How does a small protein grip a surface where greasy side chains lie among polar ones? Covering the former releases water, but burying the latter costs hydrogen bonds unless the binder replaces them. The target here, a thioredoxin from Kickxellomycotina fungi, offers such a mixture, mostly on loops and helices.

Target sequence: MRFSQRRLYSSKGGQVLEATEANFEKDVLESPVPTVVDFYADWCGPCKMLGPIIEKAVKKDARVNLAKVNVDENLTLASDYKITSLPTVVGFRNGEPVAAFVGMRPPAAVEEFIQSIATDTEK

The starting binder, a helical miniprotein of 92 residues: EDEFEREMREFFEELKKKSPEEKIEFIRREIKELHKEYKDSIDHQAFKQFKFGLAVGLLNGESPKEVYEEFFEMYKNNPDYKRLIELIKKLQ

Modelled complex:
């Protein structure tokens, strides 16, 4: 009974999705794979530069997923996590936010952030 | 008064007219229109960030003054926000 459907819940990450108030619980909080959440807006210049960097790093590491949240369409979700400045990137593991950063970061720092989210420090 | 300062003055004039609940609705409408604003100067980008932070703060039950103080602290050393902060202090 406790066996997950292995094909549907592969431990391999690397997925990129748009998250909304409607799917955030299912696709991020209940995800068996750690998820990096990128809070962005179309009017945010630094967000446009950071997004591709995060996406590339997630696909390279592939141990985490990337969920992108457009705050113009999901203001309540941004408010729930107290996102007051963009870009803000939050790492989720087991339904909880475990790390975050605000503002632009160079690719190496983004990669380190993703590695920290992917690594279970509570072994 | 240049165009940016006039835009900010008009924003704060509208905001001040509104009750706390009306401020939240006003800001929600402003946020939905941010992607349509064609101006892309440093000042206008900073102003968009400010409007967004204000929207979130109000939704979380903060007063405008609490949001302004947090915004000033967050950006006090960022030269891109210097003019915006000066104008907020003048116009609020």
């Amino acid at each position: 009974m406790r066996f997950s459907q292995r094909r549907l819940y592969s431990s391999k990450g690397g997925q990129v999705l748009e998250a909304t108030e409607a799917n955030f619980e299912k696709d991020v909080l209940e995800s068996p794979v750690p998820t990096v959440v990128d809070f962005y807006a179309d009017w945010c210049g630094p967000c446009k530069m950071l997004g591709p960097i995060i996406e590339k790093a997630v696909k390279k590491d592939a141990r985490v997923n990337l969920a992108k949240v457009n705050v113009d369409e999901n203001l309540t979700l941004a408010s729930d996590y107290k996102i007051t400045s963009l870009p803000t990137v939050v790492g989720f593991r087991n339904g909880e936010p475990v790390a975050a950063f605000v503002g632009m970061r160079p690719p190496a720092a983004v990669e380190e952030f993703i590695q920290s989210i992917a690594t279970d420090t509570e072994k | 008064e240049d165009e940016f300062e006039r835009e900010m003055r008009e924003f704060f004039e509208e905001l001040k007219k509104k009750s706390p609940e009306e401020k939240i609705e006003f800001i929600r409408r402003e946020i939905k229109e941010l992607h349509k604003e064609y101006k892309d100067s440093i000042d206008h980008q900073a102003f968009k960030q400010f409007k967004f932070g204000l929207a979130v703060g109000l939704l979380n039950g903060e007063s405008p003054k609490e949001v302004y103080e947090e915004f000033f602290e967050m950006y006090k050393n960022n030269p891109d926000y210097k003019r915006l902060i000066e104008l907020i202090k003048k116009l609020q």

All structures and binding effects here are computed predictions and may be mistaken.

At the outset, the binder's third helix supplies most contacts. Its Phe52 lies against the target's Trp43, Val71, Leu75, Ala78 and Ile83 through Leu86, while its Gln49 hydrogen-bonds to the backbone of target Leu86. Each round edits the current lead, initially this design, and is compared with it.

What does R28K+K48R+V56A do? The modelled interaction gets weaker. Binder Val56 rested on target Ser79, Ile83 and Thr84, whereas alanine keeps only a backbone hydrogen bond to Ser79. Binder Lys28 gains target Leu75 and Arg48 stays on target Trp43, so the lost packing is a likely cost.

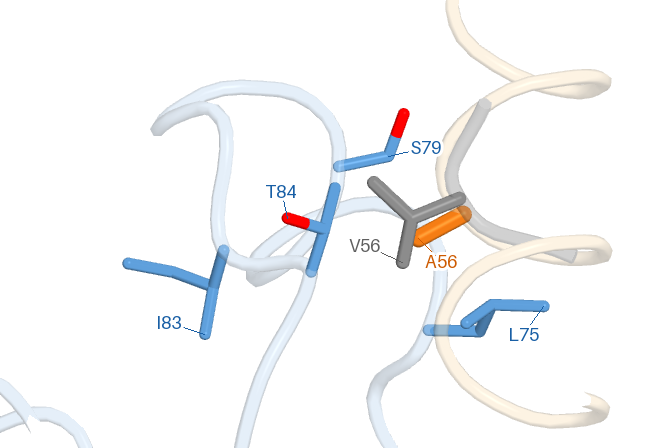
V56A near target Leu75, Ser79, Ile83 and Thr84, with the old side chain gray, the new one orange and target residues blue. These views use one predicted model apiece and draw its polar contacts as dashes; the description keeps to bonds found in a majority of the models.

How does K32E+K48M+Q49Y fare? The modelled interface deteriorates sharply. Binder Met48 stays on target Trp43, and Glu32 gives up only glancing contacts. Tyr49 reaches target Cys44 but loses Leu86 and its backbone hydrogen bond, which probably matters because that bond satisfied a polar group within the interface.

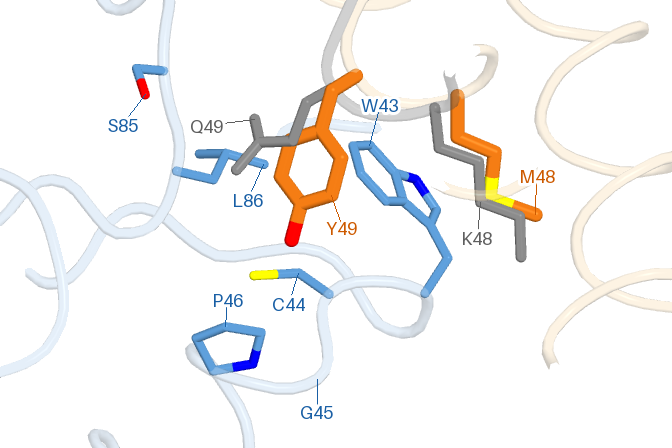
Q49Y and K48M near target Trp43, Cys44 and Leu86.

And L34Y+K48R+L59E? The calculation strongly disfavors it. In the binder's second helix, Tyr34 loses leucine's contact with target Trp43. Binder Glu59 keeps target Ser79 but leaves Leu75, plausibly because a carboxylate is a poor partner for hydrocarbon.

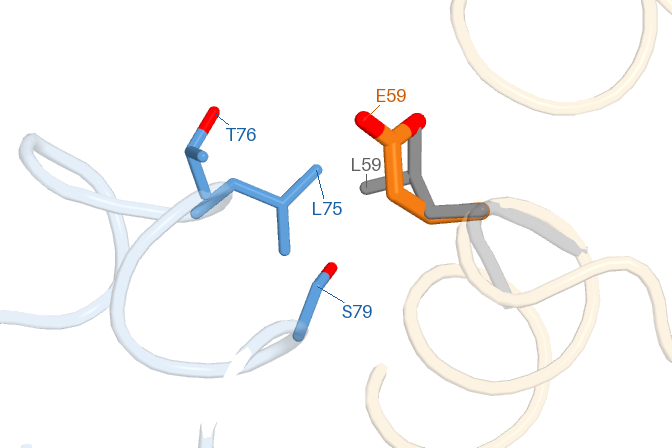
L59E near target Leu75, Thr76 and Ser79.

What happens with K32M+L34F+G53Y? It is heavily disfavored, and the calculation cannot place the binder reliably, leaving the new contacts unknown. Binder Gly53 had grazed target Thr84, so a tyrosine there may lack room.

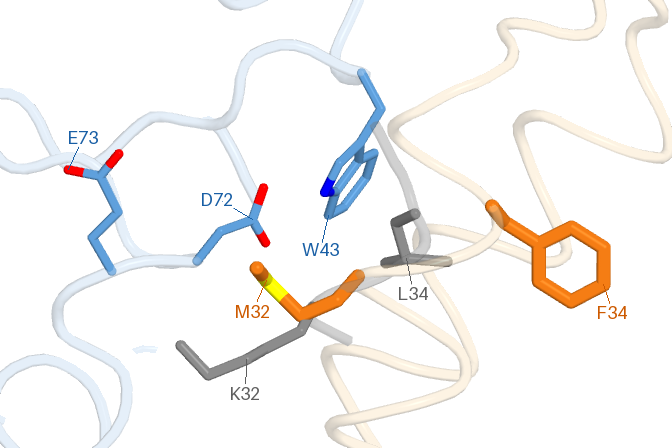
K32M and L34F near target Trp43, Asp72 and Glu73.

What about E7T+R28Q+K48M? The modelled interaction gets stronger, and this becomes the current lead. Binder Gln28 settles on target Leu75, which arginine only brushed, and Met48 offers target Trp43 an uncharged neighbor. Thr7 has no lasting target contact. Removing charge beside hydrophobic groups may help, even though binder Leu34 loses target Trp43 and binder Val56 loses target Ile83.

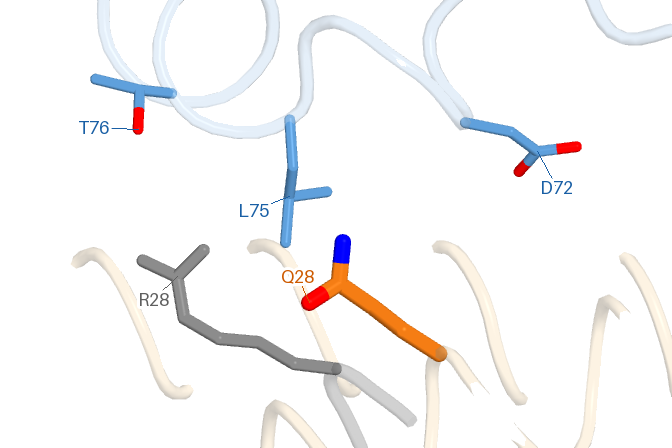
R28Q near target Asp72, Leu75 and Thr76.

Where does Q28F+H35T+M74N lead? To a much weaker modelled interaction. Binder Phe28 still meets target Leu75, but Thr35 loses histidine's contact with target Asp42, and Asn74 touches nothing consistently. Binder Phe52 also slips off target Leu75, Ala78 and Ser85, suggesting that changes at the rim disturb the center.

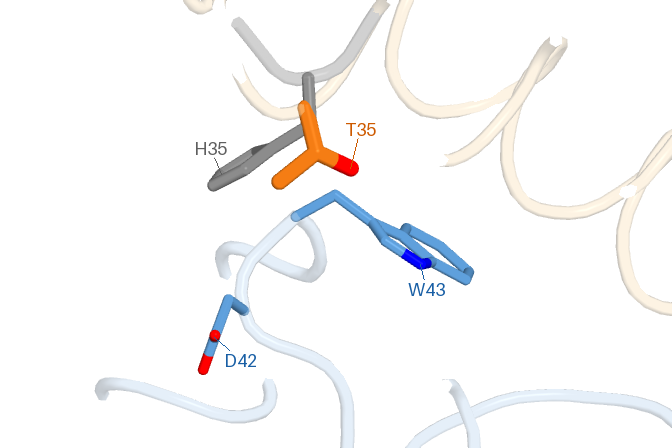
H35T near target Asp42 and Trp43.

What comes of F50Y+E62K+I88V? The modelled interface improves, and all three edits are carried forward. None of these binder positions holds a steady target contact, before or after. Binder Met74 now rests on target Ser85, but the contacts do little to explain the gain.

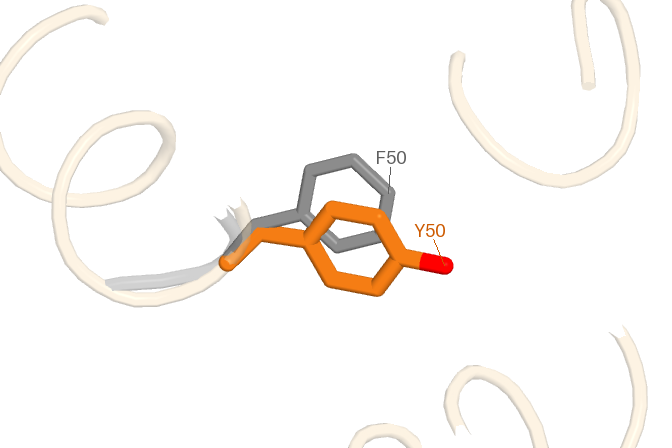
F50Y, with no target residue near enough to show.

How is I31K+M48I+Q49F received? The calculation disfavors it. Binder Lys31 adds a salt bridge to target Asp72, and all three positions still touch target Trp43. Yet Phe49 cannot hydrogen-bond to the backbone of target Leu86, and binder Ala55 leaves target Leu75. An exposed ion pair may not repay those losses.

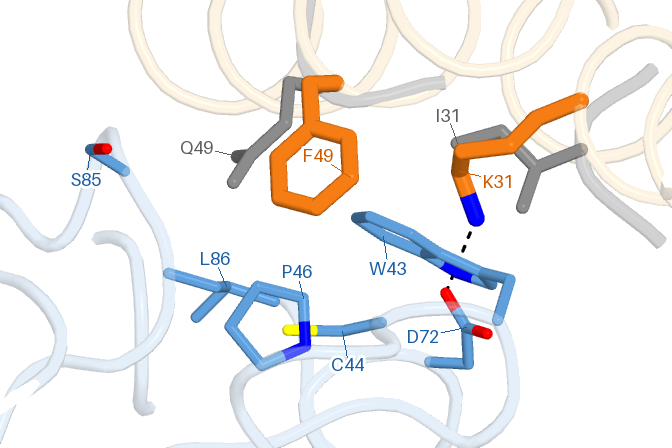
Q49F and I31K near target Trp43, Asp72 and Leu86.

What follows from Q45I+F52V+Y75N? The modelled interaction weakens greatly. Binder Val52 reaches only target Trp43 and Val71, a fraction of what the ring covered, and binder Asn75 loses tyrosine's hydrogen bond to target Ser85. Ile45 stays marginal. Hollowing out the center is the likeliest cause.

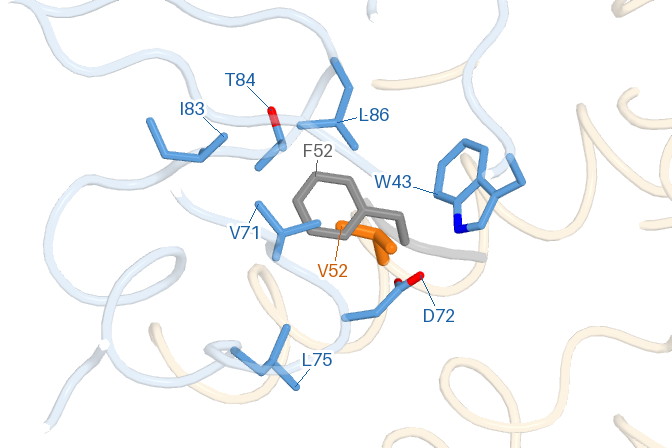
F52V near target Trp43, Val71, Leu75, Ile83 and Leu86.

And if the edits are G53S+L59F+N60Q? The modelled interface deteriorates. Binder Ser53 gains a hydrogen bond to the backbone of target Thr84, while Gln60 keeps only the backbone bond of asparagine's pair to target Ser79. Phe59 retains leucine's partners, but binder Gln28 and Phe52 both lose target Leu75, perhaps displaced by the extra bulk.

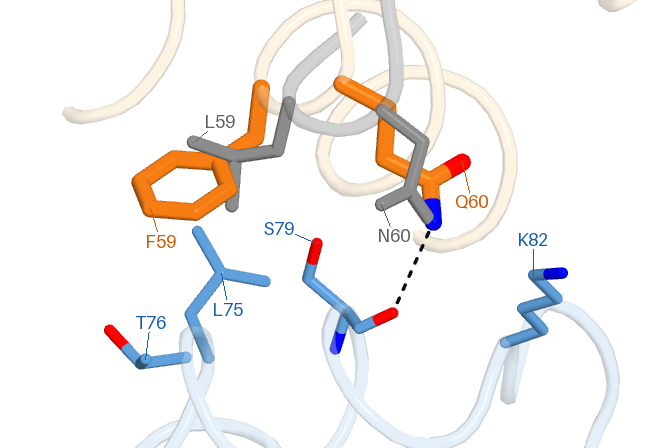
L59F and N60Q near target Leu75, Ser79 and Lys82.

What does S19K+G53S+L84V change? The modelled interaction stays about level. Binder Ser53 again bonds to the backbone of target Thr84, but binder Val56 loses that residue and Met74 loses target Ser85, possibly an even trade. Lys19 and Val84 stay clear of the target, and the current lead stands.

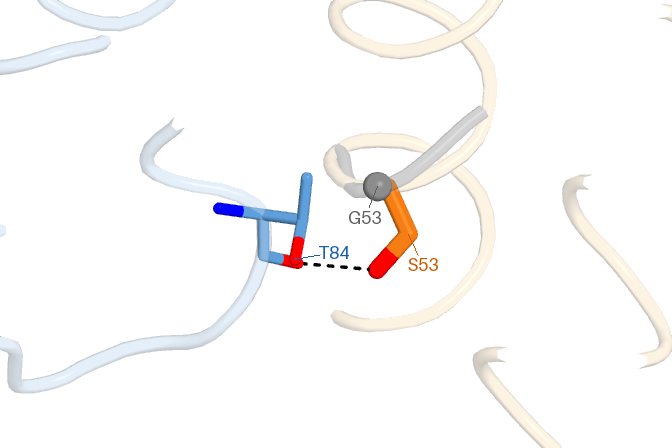
G53S near target Thr84.

How about E5L+F72K+L84V? The calculation is essentially indifferent. These binder positions, in the first, fourth and fifth helices, make no lasting target contact in either form, and the edits are not kept.

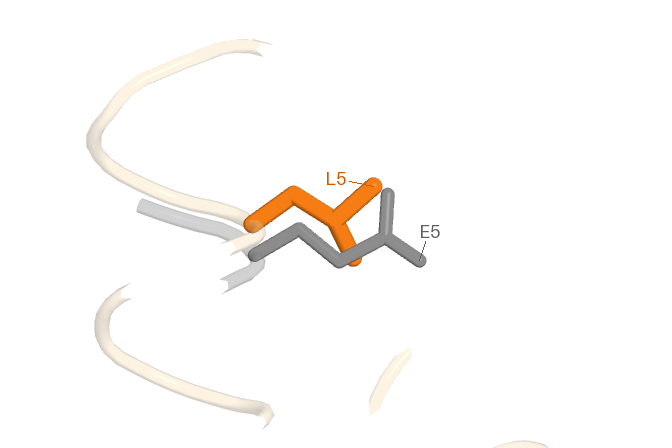
E5L, with no target residue within drawing range.

What is the effect of K51L+N60L+M74R? It is favored by the calculation and becomes the current lead. Binder Leu60 trades asparagine's hydrogen bonds for nonpolar contact with target Ser79 and Lys82. Arg74 keeps target Ser85 and extends to Val102, while Leu51 stays off the target. Wider coverage at both edges may be the reason.

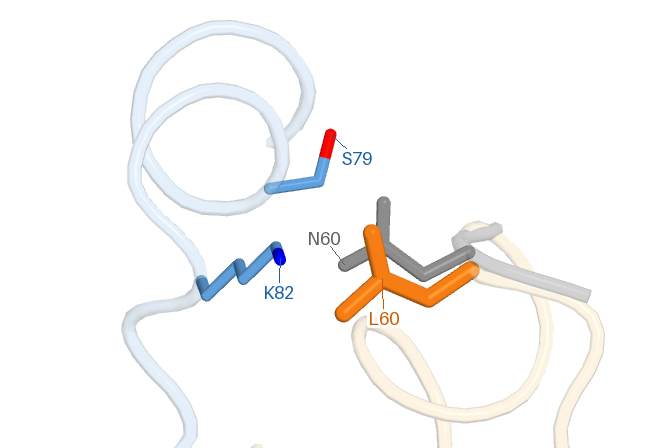
N60L near target Ser79 and Lys82.

How does H35Q+Q49F+V56T turn out? The modelled interface deteriorates severely. Binder Gln35 loses target Asp42, and Phe49 again forfeits the bond to target Leu86. Thr56 gains target Leu75 and a hydrogen bond to the Ile83 backbone but leaves Thr84, and the gains apparently fall short.

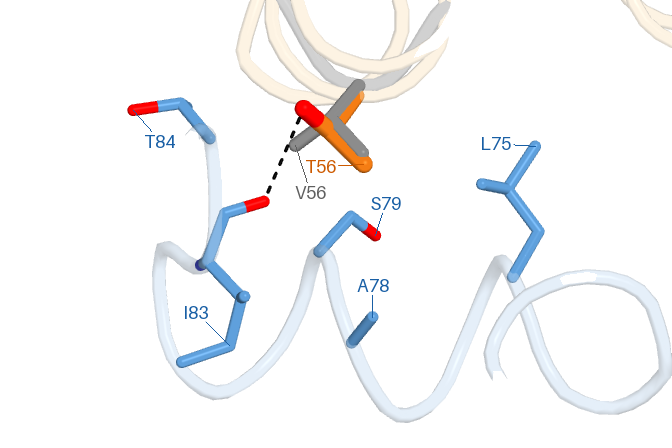
V56T near target Leu75, Ser79, Ile83 and Thr84.

What of E21S+G53A+V67A? The modelled interaction hardly changes, so the current lead remains. Binder Ala53 skims target Thr84 as glycine did, suggesting room for a methyl group. Ser21 and Ala67 have no steady target partners.

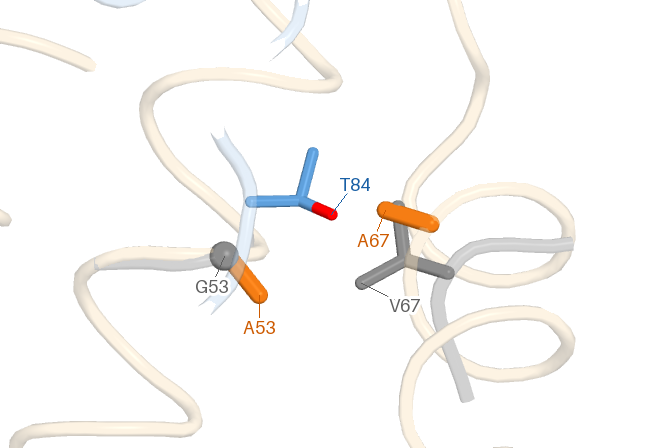
G53A and V67A, shown with target Thr84.

What does G53L+L59Y+L60F bring? A far weaker modelled interaction. Binder Leu53 presses on target Thr84, Tyr59 swaps target Leu75 for Thr76, and Phe60 loses target Lys82. Binder Gln49 lets go of target Ser85 and Leu86, as though the larger side chains lever the third helix away.

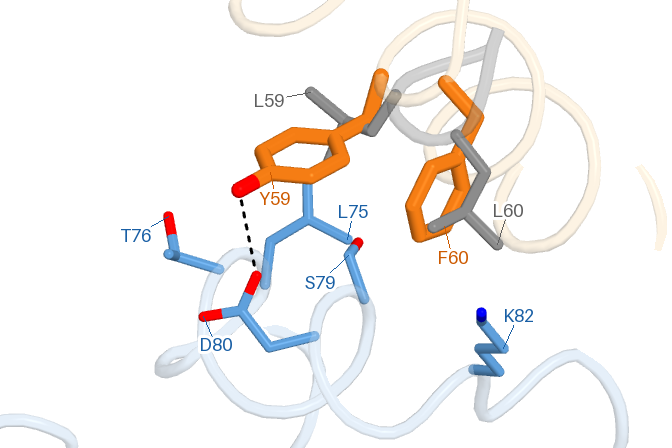
L59Y and L60F near target Leu75, Thr76, Ser79 and Lys82.

And Q49Y+F52W+R74D? The calculation strongly disfavors it and finds no trustworthy arrangement of the complex. Binder Gln49 and Phe52 held the center, and Arg74 reached target Ser85 and Val102. Two bulkier residues and a short acid may fit poorly, though no contacts can confirm it.

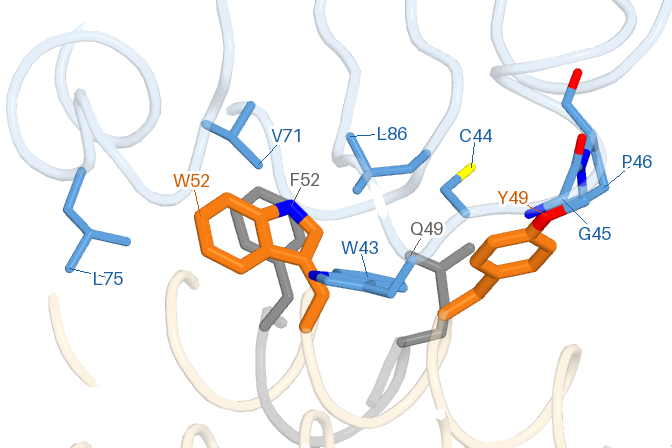
F52W and Q49Y near target Trp43, Val71, Leu75 and Leu86.

Does E3D+S19P+L34I make a difference? The modelled interface is much the same, and the edits are left behind. None of these binder residues engages the target steadily, including position 34, whose contact with target Trp43 lapsed in round five.

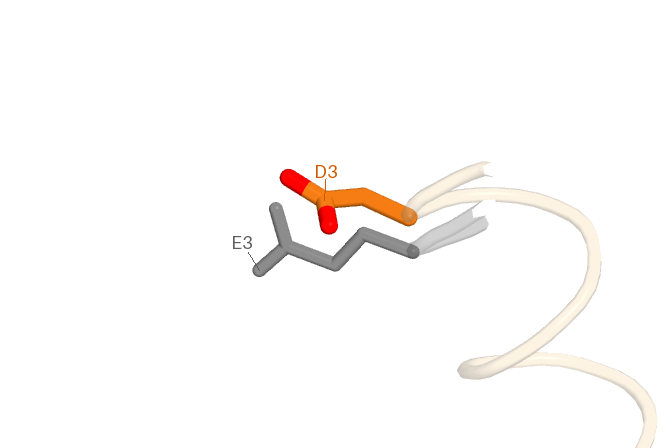
E3D, with no target residue close enough to draw.

The best design overall comes from round thirteen and combines E7T+R28Q+K48M, F50Y+E62K+I88V and K51L+N60L+M74R. The calculation favors it far above the start and is confident of its interface.

Its sequence: EDEFERTMREFFEELKKKSPEEKIEFIQREIKELHKEYKDSIDHQAFMQYLFGLAVGLLLGKSPKEVYEEFFERYKNNPDYKRLIELVKKLQ

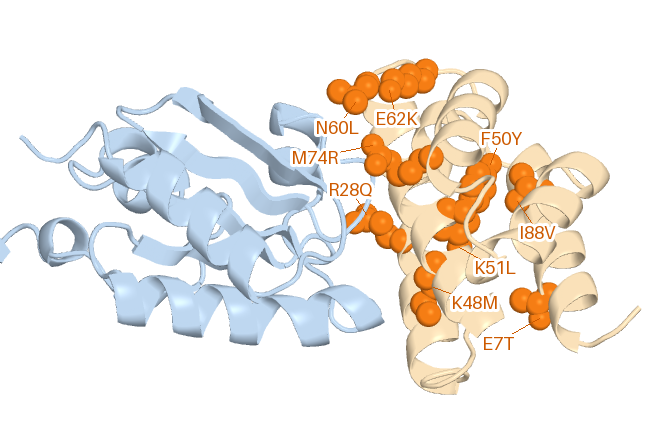
The final complex, with the target pale blue, the binder pale orange and side chains that differ from the start as orange spheres.

What does this target want? Since edits came in groups, single-residue preferences are inferences. The predictions favor phenylalanine at binder position 52, spanning the target's hydrophobic patch, beside a Gln49 that bonds to the backbone of target Leu86. They favor binder Ile31, His35 and Met48 around target Trp43, and compact aliphatic side chains at binder positions 55, 56, 59 and 60 along target Leu75 to Thr84. At the edges, binder Gln28 suits target Leu75, and binder Arg74 and Tyr75 suit target Ser85.

On the binder, the predictions argue against rings at 49, resizing Phe52, anything bulky at 53, and charge or extra bulk at 59. They give little reason to chase a new salt bridge or hydrogen bond at the expense of existing packing.